# Designing a minibinder against an Agrilactobacillus composti endolysin

The site on this endolysin from Agrilactobacillus composti mixes aromatic rings with acidic side chains, spread over strands and their neighboring loops. Rings offer surface to bury, but carboxylates are costly to strip of water unless they find new polar partners. A binder, here a helical one of 74 residues, has to reconcile the two. All the complexes below are computer models, and the outcomes drawn from them are predictions, not measurements.

Target sequence: MHLLQIQQEMGRDSMANLFADVSSYQPDELTYIKDLGAMGVVVKATQGSADGTNYKNPKALNQTQSALKAGLQTHLYHYALYTGQQDAYNEADFFDSYAKELGFDGDCVMVVDVEDPGIAQTAVFDNTVAFLQRLRDLGWAKLAVYSMASWFLQDKLPTDDAIWVASYDVAQSGVDGATAWQFTNSYNGLPLDMSYDYTGLFTVEQF

Starting binder sequence: MGMKDRVLDAVEEGDEKAAKKLLAAFIKMKVGLPGVDVSKMNFEKHREDPEKYEILLRDLQSTKAEEYLEEILQ

Structure prediction before any mutation:
Amino acid sequence: MHLLQIQQEMGRDSMANLFADVSSYQPDELTYIKDLGAMGVVVKATQGSADGTNYKNPKALNQTQSALKAGLQTHLYHYALYTGQQDAYNEADFFDSYAKELGFDGDCVMVVDVEDPGIAQTAVFDNTVAFLQRLRDLGWAKLAVYSMASWFLQDKLPTDDAIWVASYDVAQSGVDGATAWQFTNSYNGLPLDMSYDYTGLFTVEQF
Amino acid sequence: MGMKDRVLDAVEEGDEKAAKKLLAAFIKMKVGLPGVDVSKMNFEKHREDPEKYEILLRDLQSTKAEEYLEEILQ
Repeated sequence: MHLLQIQQEMGRDSMANLFADVSSYQPDELTYIKDLGAMGVVVKATQGSADGTNYKNPKALNQTQSALKAGLQTHLYHYALYTGQQDAYNEADFFDSYAKELGFDGDCVMVVDVEDPGIAQTAVFDNTVAFLQRLRDLGWAKLAVYSMASWFLQDKLPTDDAIWVASYDVAQSGVDGATAWQFTNSYNGLPLDMSYDYTGLFTVEQF
Repeated sequence: MGMKDRVLDAVEEGDEKAAKKLLAAFIKMKVGLPGVDVSKMNFEKHREDPEKYEILLRDLQSTKAEEYLEEILQ
């Protein structure tokens, strides 16, 4: 009996590791995330491009250092605003640059958060492919795409890398092959996103 | 993840028009209320339908964003 099949038959939340994600709207100190039972955290690094919105999470250094000290597997995400292929390359370069400033060099998961209502949706598939390829060319081996379930089901996004699906108040993500499922943005009544990790990508130390 | 931040940023900036537009998009795209036209929702009338609003109320983490939600649901 395959482990994934067992998880689906028993409800995925009863067998999956937990991980959180944070931005500037969470504290600098992330020990409480570990205390809640999470094994990993994905910290916002950047949004848009250096020549566009030029946003860096001002808490990211403190958050990533706190998470690592607490024993959390620690990863980064970028909030996508890209409107074309060159813009996607520029956003990937910006994400790469800040990730390296934070002390990450190829061994964390690099997540692209693709959900902005203003994004160029008719081109979002191709622009996300370009973004991910640029990160691979820059040396990042572990990539994931985060979005709401509906955009994966509408085939708006590439699924060759890990997929992290957001869908709340449901029994499952609704997307076959999801690596991870963000099931809430208010875990235990806190302003905190929480996800199930089905493969260990976000929660298990890799050697 | 970052879409809620976009709403909260607009709220903190005092950009009411942007905050309401982003909040409506967040509800439609993330909270799972398909078919709901948030521009026509009456929040007080729909309080008796907790299935439609339970996620909205739980997912809001800002008093000012809740005030804007109530205004767009009128």

Each variant is built on the best design so far and compared with it.

## The N-terminal tip and the start of helix 1

After M1F, the binder is predicted to lose affinity relative to the starting design. M1, in the binder's N-terminal loop, nestles among target D21, Y77, D113, Y146 and W164, while its backbone hydrogen-bonds to target E115 and Y146. Phenylalanine keeps all these partners, so the contacts do not explain the loss. Perhaps flexible methionine fits the pocket more comfortably than a rigid ring. M1 stays.

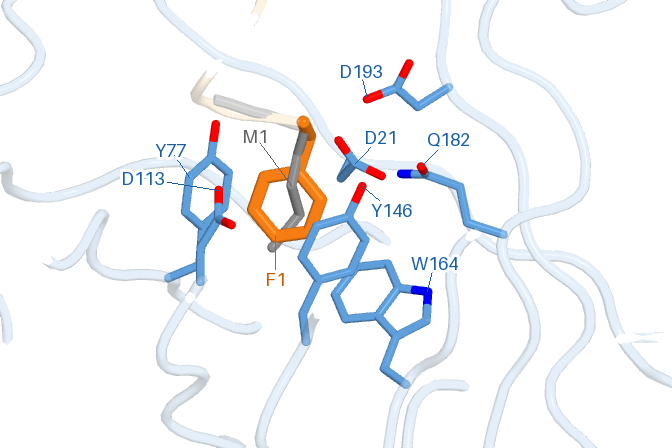
M1F, with the old side chain in gray, the new one in orange and target residues, including Y77, Y146 and W164, in blue. Only one of the repeated predictions is pictured each time, with dashes for its possible hydrogen bonds; only those that persist from model to model count as bonds in the text.

As a result of R6V, much of the predicted affinity is lost. R6, in binder helix 1, lies against target Y79 and forms a salt bridge with target D116. With valine, the binder has no reliable modeled placement. A short, neutral side chain presumably lacks both the reach and the charge for this job, and the mutation is dropped.

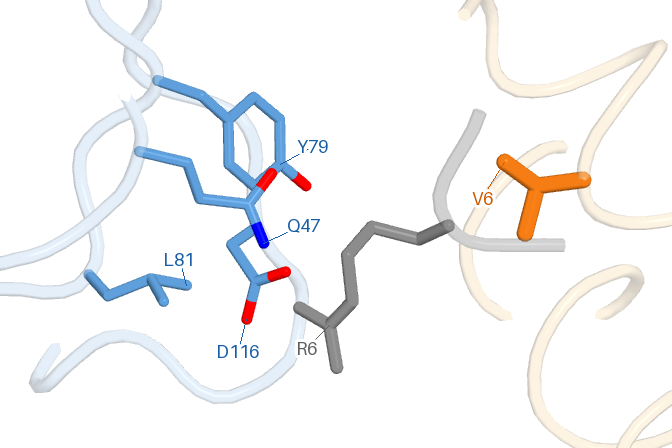
R6V, overlaid on the earlier design's pose, with target Q47, Y79, L81 and D116.

In the models, G2F renders the binder far less sticky toward the target. The backbone of G2, in the terminal loop, hydrogen-bonds to target D113 and E115, whereas the variant finds no convincing bound arrangement. Having no side chain lets glycine approach closely, and a bulky ring probably prevents that. G2 is kept.

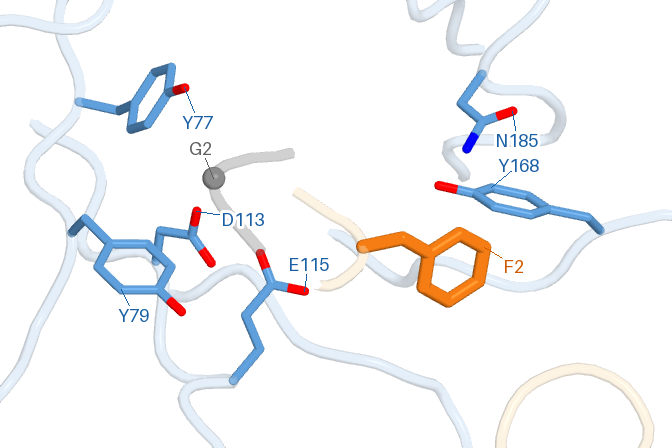
G2F, overlaid on the earlier design's pose, near target Y77, Y79, D113 and E115.

After M1R, the binder is expected to show a large loss in affinity. Methionine's seat among the target's rings and acids gives way to a complex too uncertain to interpret. Target D21 and D113 might seem to invite a positive charge, but arginine is hard to bury unless its partners are precisely placed. Together with M1F, this suggests a pocket sensitive to size and shape, and methionine remains.

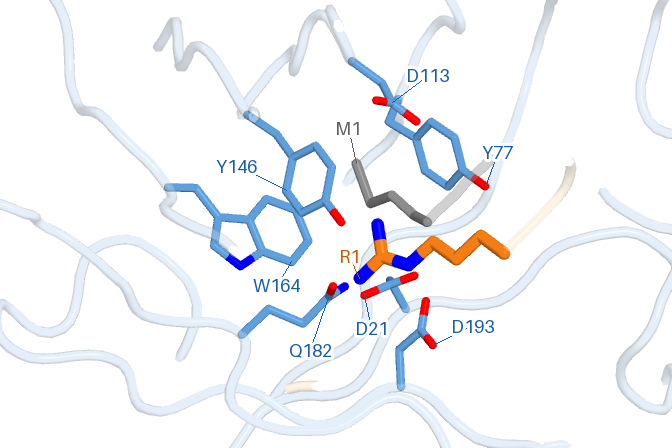
M1R, overlaid on the earlier design's pose, among target D21, Y77, D113 and W164.

As a result of D5W, computed affinity falls sharply. D5, in binder helix 1, hydrogen-bonds to target S23, rests against target Y25 and pairs with the charge of target K44. The tryptophan variant cannot be placed with confidence, plausibly because it puts a large, neutral ring in a small polar niche. The starting design is carried forward.

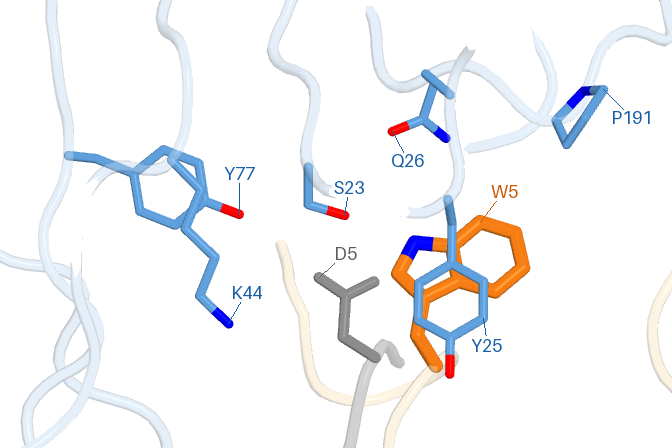
D5W, with target S23, Y25, Q26 and K44.

## Along helices 1, 2 and 4

The pair K4I/D59Q is predicted to render the binder far stickier, and it becomes the best design so far. In binder helix 1, K4 only grazes target N185, and I4 has no persistent target contact. In helix 4, D59 leans on target N185, while Q59 merely brushes target S186.

The new contacts arise elsewhere. Binder E54 and I55 settle against target P191, and binder R58 hydrogen-bonds to the backbone of target N185. Meanwhile, binder Q61 leaves target P191, and binder M3 loses its backbone bond to target E115. Helix 4 may be seating itself better on this target loop, but neither mutation can be credited alone.

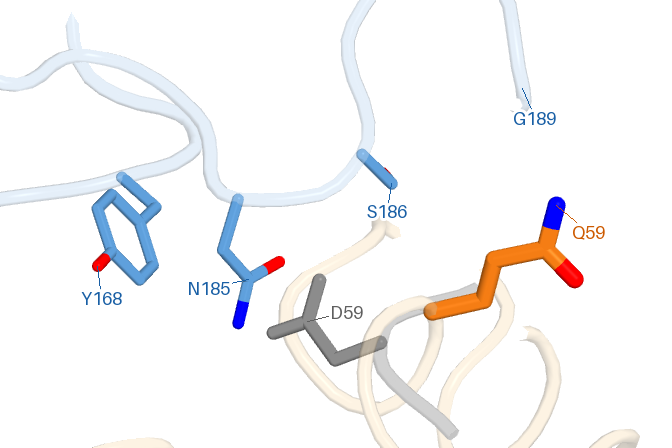
D59Q, with target Y168, N185, S186 and G189.

After R6H, the binder shows a large predicted loss in affinity, and R6 is retained. Arginine's contacts with target Y79 and D116 again give way to an unreliable placement. Histidine is shorter and mostly uncharged at neutral pH, so this result, like the valine one, points to a need for length and positive charge.

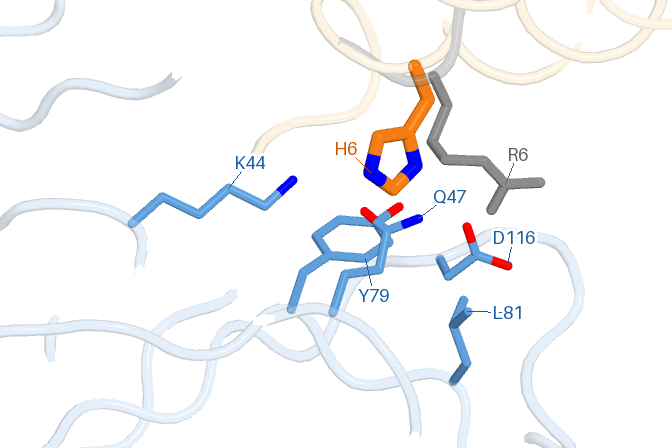
R6H, overlaid on the earlier design's pose, with target Q47, Y79, L81 and D116.

As a result of A24I, predicted affinity is gained, and the mutation is carried forward. Neither alanine nor isoleucine at this helix 2 position touches the target consistently, and binder I55 loses its contact with target P191. The interface therefore offers no explanation, although the larger side chain might steady the binder's own fold.

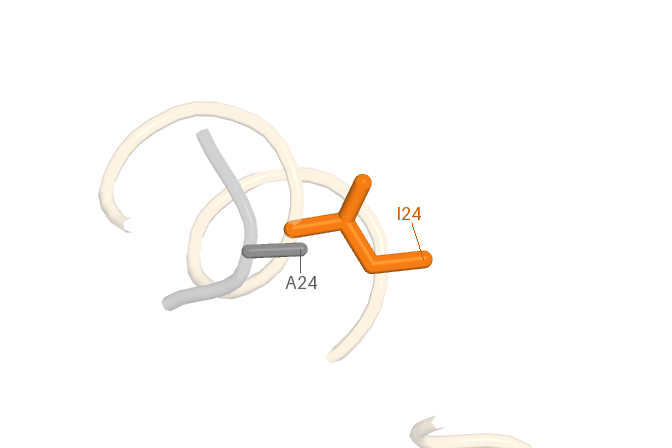
A24I, with no target residue close enough to be drawn.

## Helix 1 beside target Y25

In the models, E12K makes the binder stickier, giving a new best design so far. Binder E12 scarcely reaches target Y25, whereas K12 lies against it. Lysine's methylene groups suit an aromatic surface, and its charge may help near an acidic site.

Other contacts shift too. The backbone of binder M1 trades a hydrogen bond to target Y146 for one to target D193, binder M3 regains its backbone bond to target E115, and binder T63 loses its backbone bond and packing with target D169. The gain may therefore not be purely local.

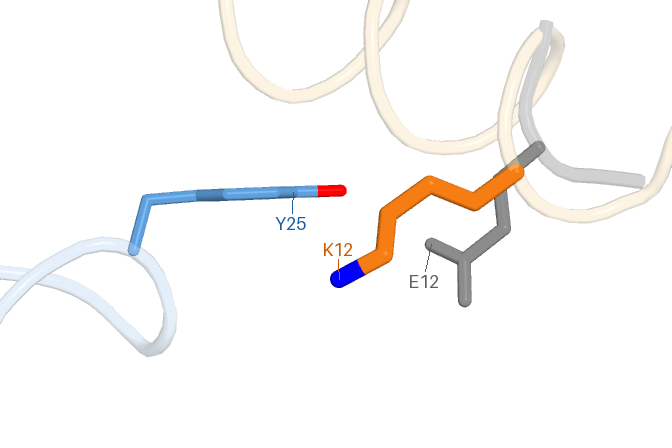
E12K beside target Y25.

After L8V, predicted affinity is roughly level with the best design so far, so L8 stays. Both side chains rest on target Y25, suggesting that a smaller aliphatic group suffices. Binder M1 exchanges its backbone bond to target D193 for bonds to target E115 and Y146, and binder E54 reaches target Y25. Binder M3 and D9 lose backbone bonds to target E115 and Y25, respectively, with little net effect.

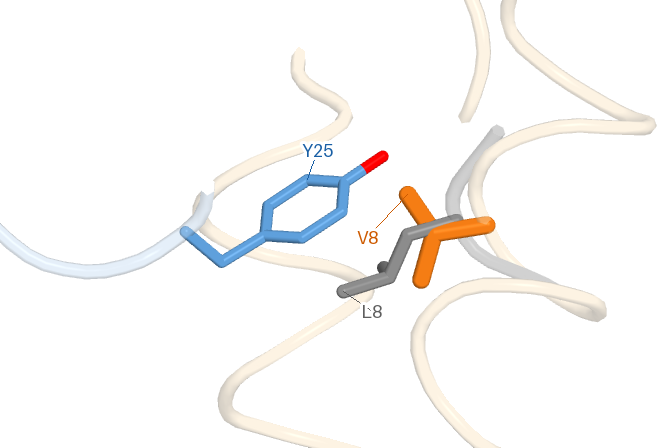
L8V beside target Y25.

## Helix 4 and the loop around target N185

As a result of R58F, computed affinity is lost. Binder R58 lies along target N185 and P191, hydrogen-bonds to the backbone of the former and makes a salt bridge with target D193. Phenylalanine preserves the packing but neither polar interaction, which likely accounts for the decline. Binder M1 also loses its bond to target D193. New bonds from binder M1 and K30 to target Y146, and a contact from binder E54 to target Y25, do not compensate. R58 is kept.

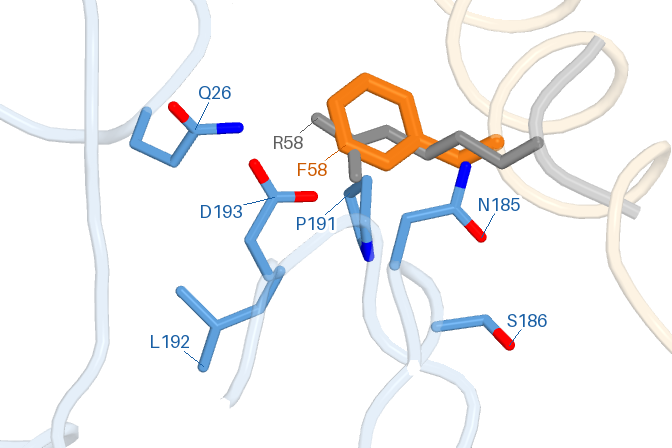
R58F, with target N185, P191, L192 and D193.

S62N leaves the modeled binder about as sticky as before. Binder S62 skims target Y168, D169, N185 and S186, while asparagine forms a hydrogen bond to target T184. Such a bond may simply replace one to water, bringing little benefit. The mutation is not adopted.

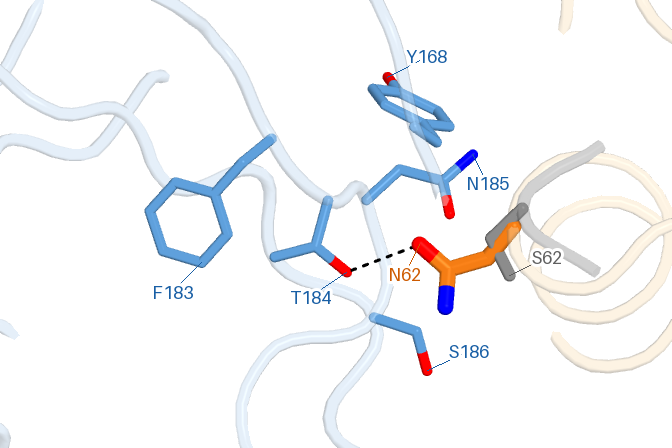
S62N, with target Y168, T184, N185 and S186.

## The N-terminal segment and helix 4

After M3E, the binder is expected to lose affinity, and M3 stays. This helix 1 methionine touches target P117 and bonds through its backbone to target E115. Glutamate contacts both but brings its negative charge close to that of target E115. Repulsion is the likely cost, even as the backbone of binder M1 swaps target D193 for target E115 and Y146 as bonding partners.

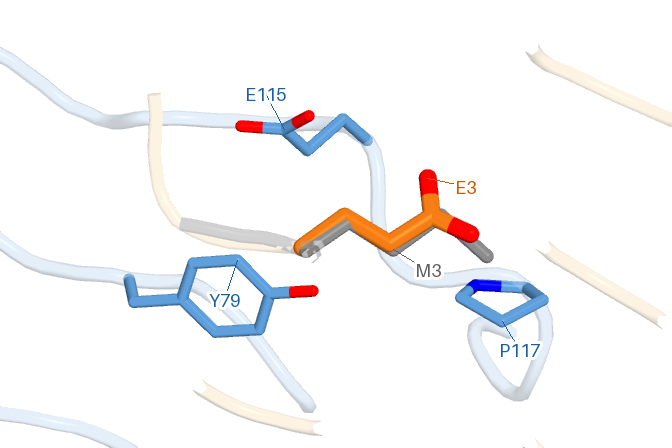
M3E, with target Y79, E115 and P117.

As a result of D5S/R58D, a great deal of predicted affinity is lost, and neither mutation is kept. Binder S5 still touches target Y25 but lacks aspartate's hydrogen bond to target S23. Binder D58 touches target N185 and has a backbone hydrogen bond with it, but gives up the packing against target P191 and the salt bridge with target D193. Both mutations remove polar interactions, and their shares of the loss cannot be separated.

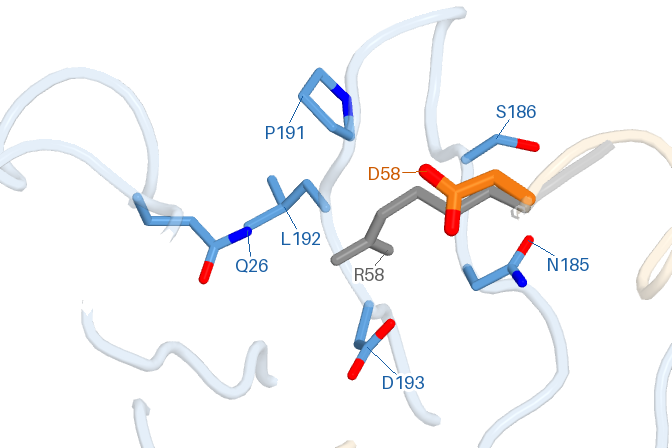
R58D, with target N185, S186, P191 and D193.

In the models, D5A/Q59M renders the binder far less sticky, so it is set aside. Binder A5 keeps contact with target Y25 but loses the bond to target S23, and binder M59 lacks even glutamine's faint touch on target S186. Binder M3 also loses its backbone bond to target E115, and binder K12 leaves target Y25. Every variant that replaces D5 fares badly, which implicates that position, though Q59M may contribute here.

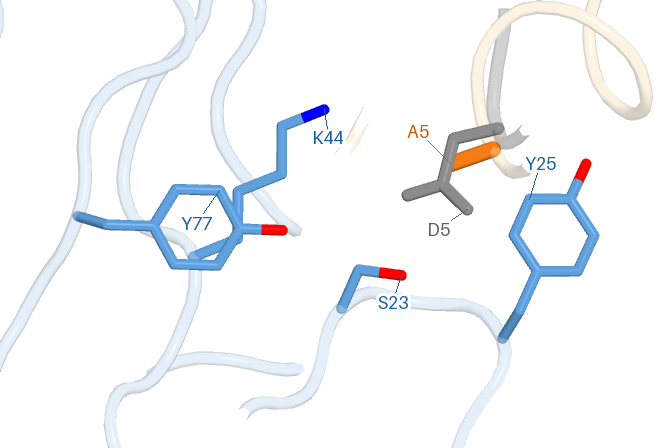
D5A, with target S23, Y25, K44 and Y77.

After G2R, the binder shows a predicted loss in affinity. In the best design so far, G2 sits just within reach of target Y79, D113 and E115. Arginine hydrogen-bonds to target S23 and Q26 and lies against target D193, while binder M1 gains backbone bonds to target Y77 and Y146. These added contacts do not explain a loss. Accommodating a long side chain may cost more than they return, and glycine stays.

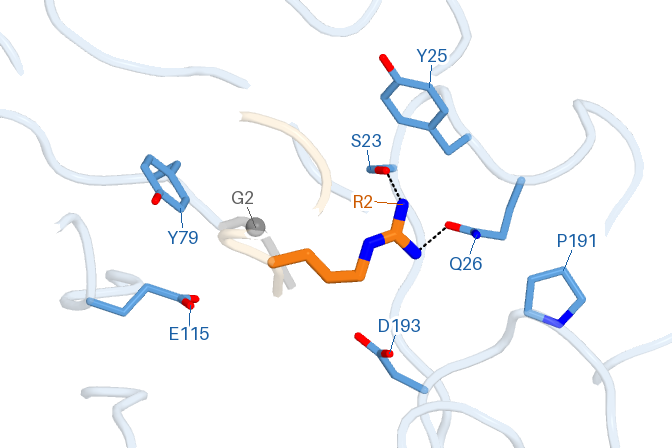
G2R, with target S23, Q26, Y79, E115 and D193.

As a result of S62T, computed affinity is essentially neither gained nor lost, and S62 remains. Of serine's glancing contacts, threonine keeps only the one with target D169. The backbone bond of binder M1 moves from target D193 to target Y146, and that of binder M3 to target E115 disappears. As with S62N, the position appears tolerant of small polar side chains.

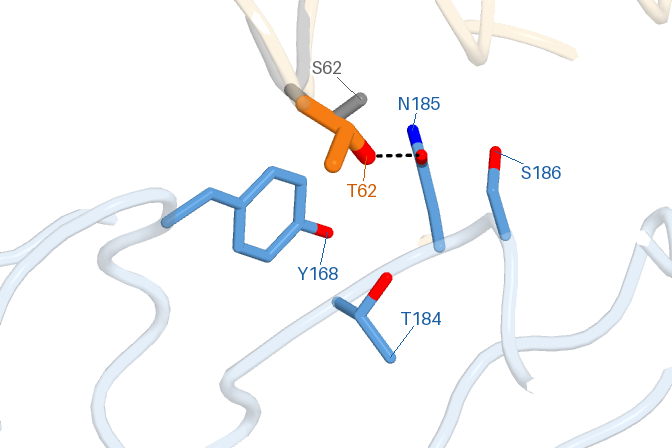
S62T, with target Y168, T184, N185 and S186.

G2K/Q59T is predicted to render the binder far less sticky, and it is not carried forward. Beforehand, binder G2 lightly touches target Y79, D113 and E115, and binder Q59 brushes target S186. Afterward, no dependable complex emerges. The other G2 variants make lysine the likelier cause, but Q59T is never tested alone.

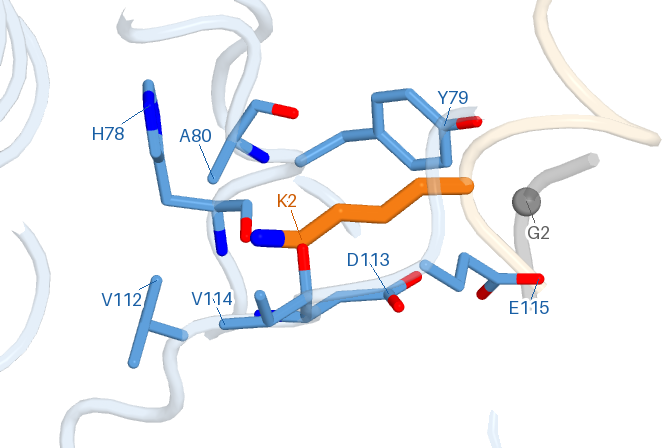
G2K, overlaid on the earlier design's pose, near target Y79, D113, V114 and E115.

## The whole interface

The best design overall carries K4I/E12K/A24I/D59Q. It is predicted to bind far better than the starting design, and its interface is modeled with confidence.

Final binder sequence: MGMIDRVLDAVKEGDEKAAKKLLIAFIKMKVGLPGVDVSKMNFEKHREDPEKYEILLRQLQSTKAEEYLEEILQ

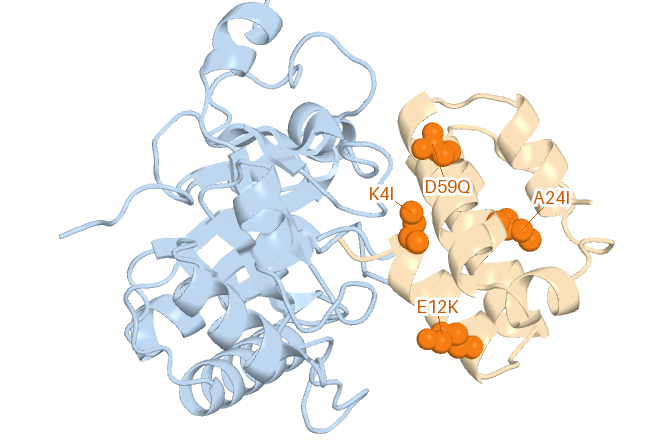
The whole final complex, with the target in pale blue, the binder in pale orange and the side chains that differ from the start as orange spheres.

The predictions favor a slender N-terminal tip on the binder: methionine at position 1, among target Y77, Y146 and W164, followed by glycine. Along binder helix 1, they favor M3 over an acid beside target E115, D5 for its bond to target S23, and R6 to span target Y79 and D116. Target Y25 is covered by binder D5, L8, D9 and K12, with valine acceptable at position 8 and lysine preferred to glutamate at 12.

In binder helix 4, they favor R58, which combines packing against the target loop with a salt bridge to target D193, while position 62 accepts serine, threonine or asparagine. Binder helix 2 places A25 and M29 against target P117 and pairs K30 with target E115, although no variant tests these positions. A24I and the pair K4I/D59Q are favored despite making little direct contact.

The changes to avoid, by these predictions, are phenylalanine or arginine at binder position 1, large side chains at 2, negative charge at 3, and replacements that strip binder D5, R6 or R58 of their polar partners.